The target is a DUF5666 domain-containing protein from Flavobacterium, possibly just one domain of it, and the binder is a nanobody. The site is mostly loops, with one helix and one strand at its edges.

Target sequence: MKKVLVLLVFFAFAETFAQDTISTKVITNFIGKDKFVKGKVVGVRKSTETNLITLNIDVAFPNNIFSVVVSEKLLNRLKIDYNKLKDKNIVVKGVIVNGKESGGLPSIINPQKFAIVK

Starting nanobody: EVQLVESGGGLVRAGGSLRLSCAASLRTPNVNIIPMGWFRQDPGKEREFVAAIGWYGSDTSYPDSVKGRFTISKDNARNAVYLQMNNLKPEDTAVYYCAVRLLNLRAGKITWYWGQGTQVTVSS

Numbering is sequential along each chain. Every structure and binding effect here is a computed prediction, and none has been measured. Each round mutates the incumbent, the best design so far, and is compared with it.

Problem: What does Y56S, in CDR2, do to the starting nanobody?

Solution: It is predicted to be deleterious, so the starting design stays. Tyr56 lies against the target's Lys100, Gly103 and Gly104, whereas serine only grazes its Arg45. The binder's Asn32 also loses its hydrogen bonds to the backbone of target Asn98 and Gly104. In this setting, the ring may help steady that loop.

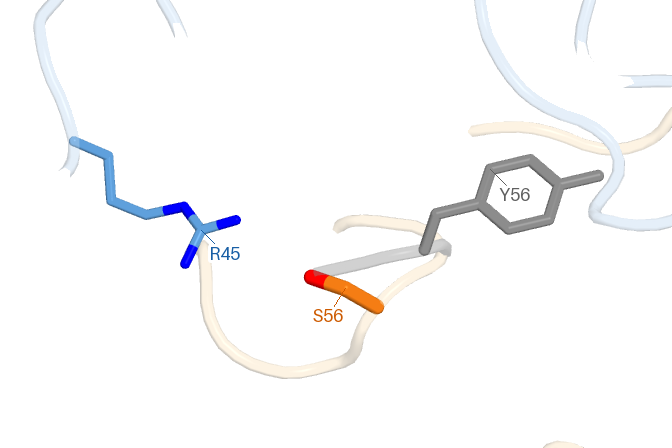
Y56S near target Arg45, with the old binder laid onto the new pose; in close-ups the old side chain is gray, the new one orange and target residues blue. Dashes in these pictures mark polar contacts in a single prediction; only those that persist from model to model count as bonds in the text.

Problem: How does G108P, in CDR3, fare?

Solution: The mutation is predicted to be beneficial and is carried forward. Gly108 makes a backbone hydrogen bond to Thr28 on the target's helix. Proline keeps that bond and rests its ring against the same residue, and it may also stiffen CDR3.

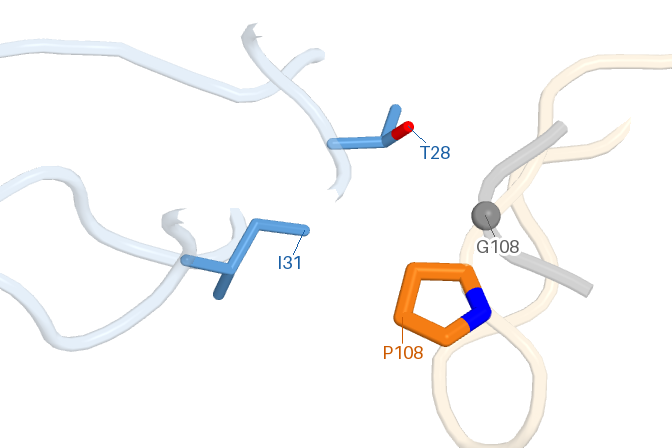
G108P with target Thr28 and Ile31.

Problem: What follows from I34L, in CDR1?

Solution: The change is predicted to be deleterious and is not kept. Leucine retains isoleucine's contact with target Leu105 and also reaches Gly104. However, binder Tyr56 leaves that glycine and binder Leu103 leaves target Ile31, which may outweigh the contacts gained.

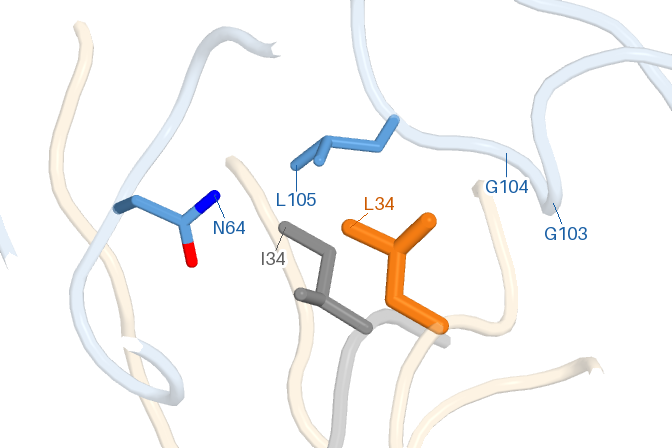
I34L with target Asn64, Gly103, Gly104 and Leu105.

Problem: What happens with N32E/Y56S/D59I, spanning CDR1 and CDR2?

Solution: The trio is predicted to be deleterious, and the incumbent stands. The pose shifts, and Glu32 meets target Thr54 instead of bonding to the Asn98 and Gly104 backbone. Ser56 gives up the tyrosine's contacts, while Ile59 still touches target Phe61 but cannot form the aspartate's salt bridge to Arg45. The blame cannot be pinned on one mutation.

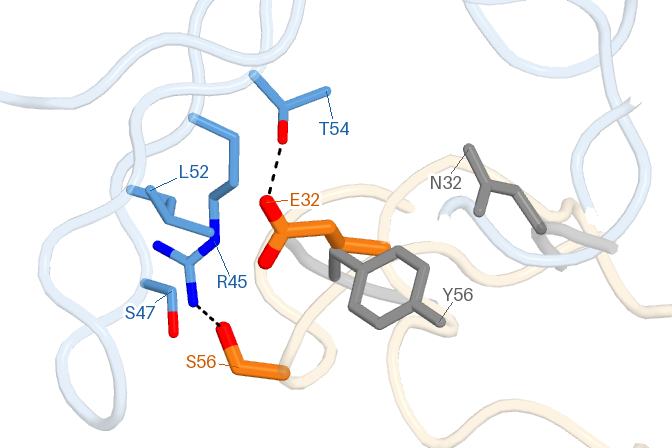
N32E and Y56S with target Arg45, Ser47, Leu52 and Thr54, the old binder laid onto the new pose.

Problem: What is the effect of I33K, in CDR1?

Solution: It is predicted to be strongly deleterious and is dropped. Both side chains merely brush target Gly103 and Gly104, with lysine also nearing Lys100. Yet the pose moves: binder Asn32 loses its bond to target Asn98, and binder Ile34 parts from target Leu105. Isoleucine may support CDR1's shape, or the new charge may sit badly near the target's lysine.

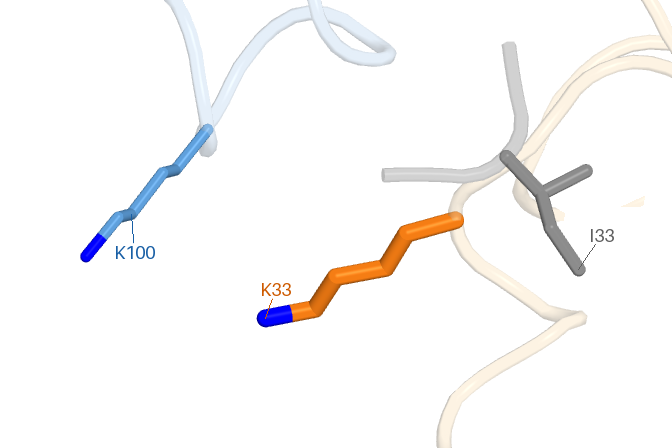
I33K near target Lys100, with the old binder laid onto the new pose.

Problem: What does L103I do in CDR3?

Solution: This swap is predicted to be strongly deleterious, leaving the incumbent in place. Leu103 spans the target's Ile31 and Pro106, while isoleucine reaches only Pro106. The two are equal in size, but isoleucine branches closer to the backbone, so shape probably matters here.

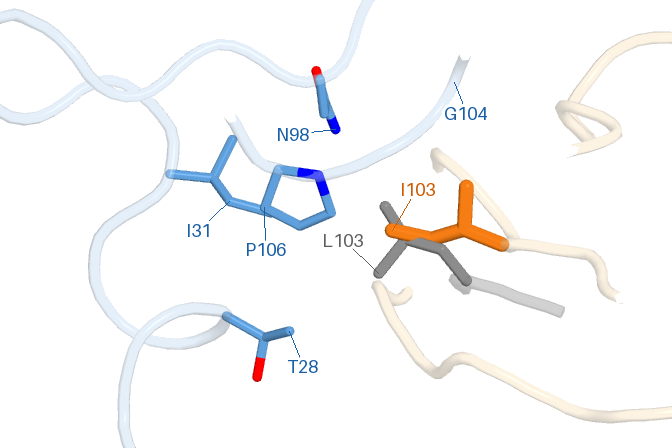
L103I with target Thr28, Ile31, Asn98, Gly104 and Pro106.

Problem: How does I34L/Y56S/G57N, across CDR1 and CDR2, compare?

Solution: The combination is predicted to be beneficial, and all three mutations join G108P in the incumbent. Leu34 touches target Gly104 as well as Leu105, and Ser56 keeps only Gly103 from the tyrosine's contacts. Asn57 reaches target Arg45, where glycine had no steady partner. I34L and Y56S each did worse alone, so the gain may come from Asn57 or from the mutations fitting together; G57N is not tested by itself.

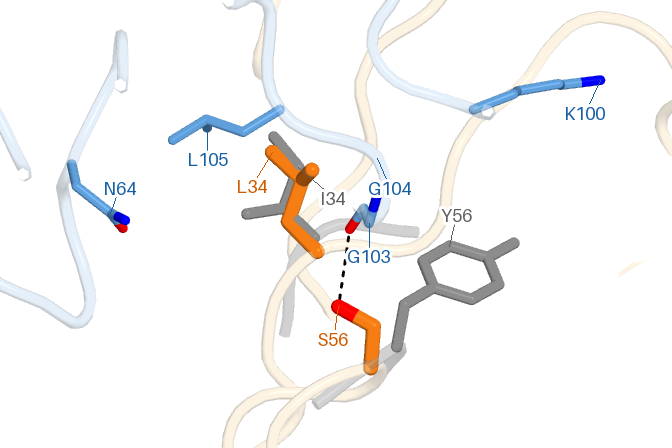
I34L and Y56S with target Asn64, Lys100, Gly103, Gly104 and Leu105.

Problem: What comes of L34Q, in CDR1?

Solution: A strongly deleterious effect is predicted, so leucine stays. The pose shifts, and glutamine lies against target Gly103 and Gly104 while losing Leu105. A polar amide is probably a poor partner for that nonpolar side chain, which both isoleucine and leucine can reach.

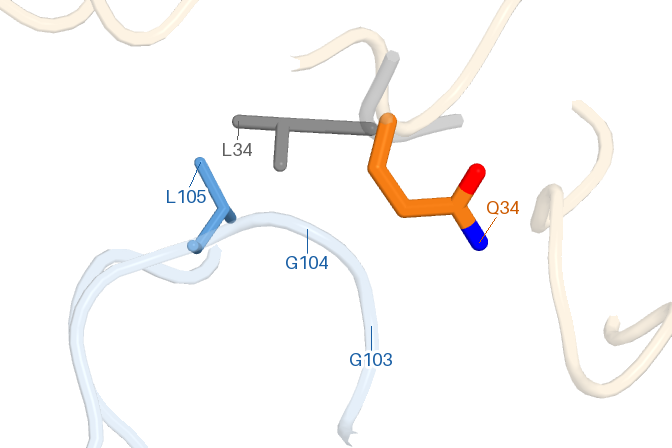
L34Q with target Gly103, Gly104 and Leu105.

Problem: How does the design respond to K109R, in CDR3?

Solution: The mutation is predicted to be neutral and is not adopted. Neither side chain touches the target steadily, and the positive charge is preserved. Elsewhere, binder Pro108 gains a backbone bond to target Thr28 and binder Asn57 leaves target Arg45, with no evident net effect.

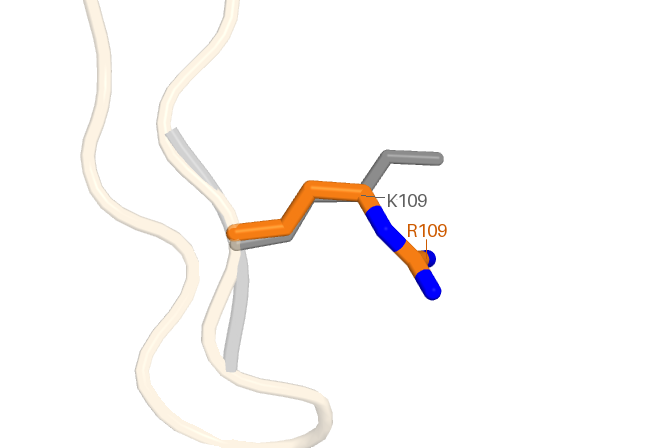
K109R, with no target residue close enough to be drawn.

Problem: What does S56W/D59S/T60L do in CDR2?

Solution: Together these are predicted to be neutral, and the incumbent remains. Despite its bulk, Trp56 contacts only target Gly103, as serine does. Ser59 keeps target Phe61 but loses the salt bridge to Arg45, and position 60 just skims Phe61 either way. The bridge seems dispensable here, although the other mutations could mask its loss.

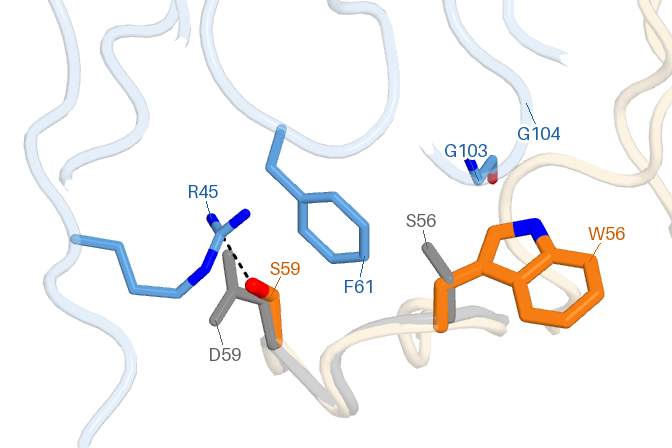
D59S and S56W with target Arg45, Phe61, Gly103 and Gly104.

Problem: And S56T, in the same CDR?

Solution: It is predicted to be neutral, so serine is retained. Threonine keeps the contact with target Gly103 and adds a hydrogen bond to its backbone. Such a bond may do little more than replace one to water.

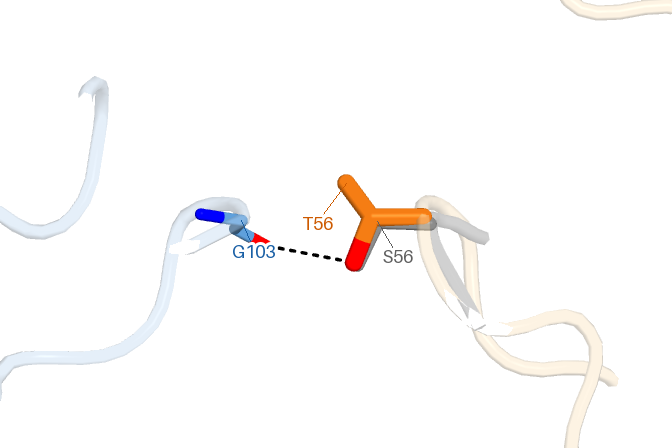
S56T with target Gly103.

Problem: What is the result of P35A, in CDR1?

Solution: Alanine is predicted to be beneficial and enters the incumbent. Pro35 touches the target's Phe61 and Pro62, while alanine touches only Phe61, so the contacts do not explain the gain. Removing the ring may let the backbone settle more comfortably.

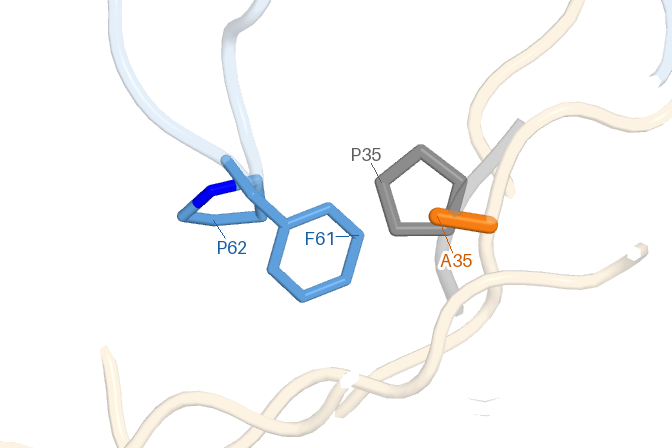
P35A with target Phe61 and Pro62.

Problem: How does L103R, in CDR3, turn out?

Solution: It is predicted to be strongly deleterious and is discarded. Arginine keeps target Pro106 and hydrogen-bonds to Asn98 and the Gly104 backbone, but loses Ile31. Binder Asn32 meanwhile loses its bonds to those same two partners, suggesting that arginine displaces it. Both replacements for Leu103 forfeit target Ile31, which points to that contact as important.

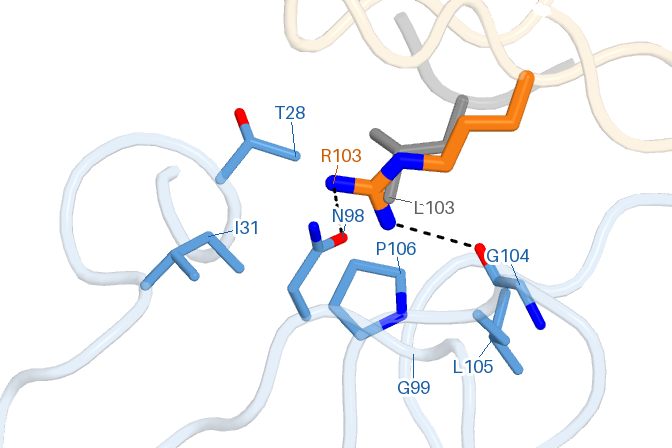
L103R with target Thr28, Ile31, Asn98, Gly99, Gly104, Leu105 and Pro106.

Problem: What happens with R101P, in CDR3?

Solution: The effect is predicted to be strongly deleterious, and arginine stays. Arg101 hydrogen-bonds to the backbone of target Pro62, Asn63 and Asn64 and leans against Asn63. The proline variant cannot be placed reliably on the target, so its contacts are unknown. Proline has no hydrogen-bond donor and may also distort CDR3.

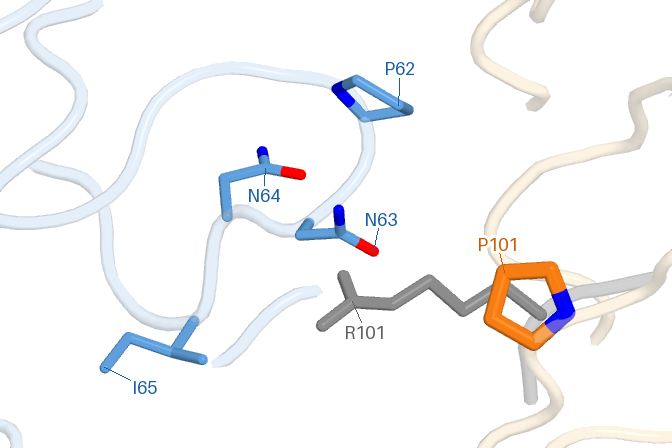
R101P with target Pro62, Asn63, Asn64 and Ile65, the variant laid onto the earlier design's pose.

Problem: What does A35W do in CDR1?

Solution: Tryptophan is predicted to be deleterious, and alanine is kept. Both touch target Phe61, and the variant adds framework contacts with Phe61 and Pro62. But binder Asn32 loses its hold on target Asn98 and Gly104, so the large ring may push CDR1 out of position.

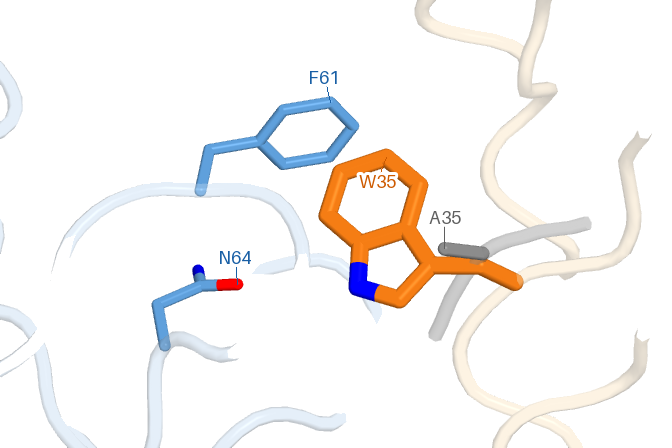
A35W with target Phe61 and Asn64.

The best design overall carries I34L/P35A/Y56S/G57N/G108P. It is predicted to bind far better than the start, with a confidently modelled interface.

Final nanobody: EVQLVESGGGLVRAGGSLRLSCAASLRTPNVNILAMGWFRQDPGKEREFVAAIGWSNSDTSYPDSVKGRFTISKDNARNAVYLQMNNLKPEDTAVYYCAVRLLNLRAPKITWYWGQGTQVTVSS

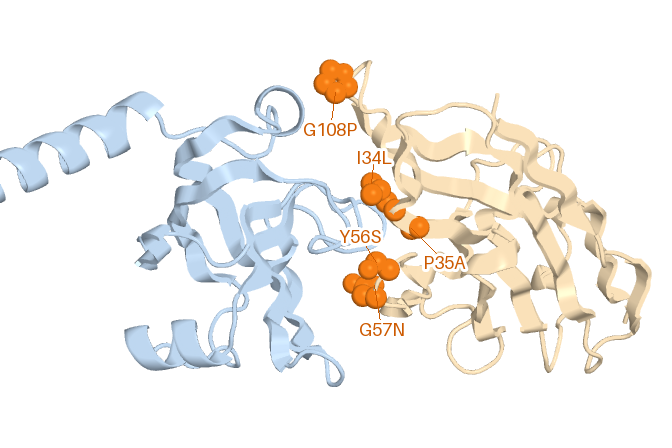
The final complex, with the target pale blue, the binder pale orange and side chains that differ from the start as orange spheres.

The predictions favor a binder that grips the target's loop backbones with polar side chains. Arg101 bonds to the target's Pro62 to Asn64 stretch, and Asn32 to its Asn98 and Gly104. Every variant that loses Asn32's bonds does worse.

Around these, the favored side chains are nonpolar and closely fitted: Leu103 across target Ile31 and Pro106, Pro108 against target Thr28, leucine or isoleucine at 34 against target Leu105, and a small alanine at 35 beside target Phe61. Binder Phe49, Ala52, Ser61, Ile110 and Trp112 complete the surface, though they are never varied. Binder Asn57 and Asp59 meet target Arg45, but neither is shown to be essential. Position 56 looks tolerant once Leu34 and Asn57 are present, and position 109 accepts lysine or arginine.

The predictions argue against lysine at binder position 33, glutamine at 34, tryptophan at 35, proline at 101, and isoleucine or arginine at 103. They also suggest judging mutations in context, since an added contact need not help and changes that do poorly alone can belong to a better combination.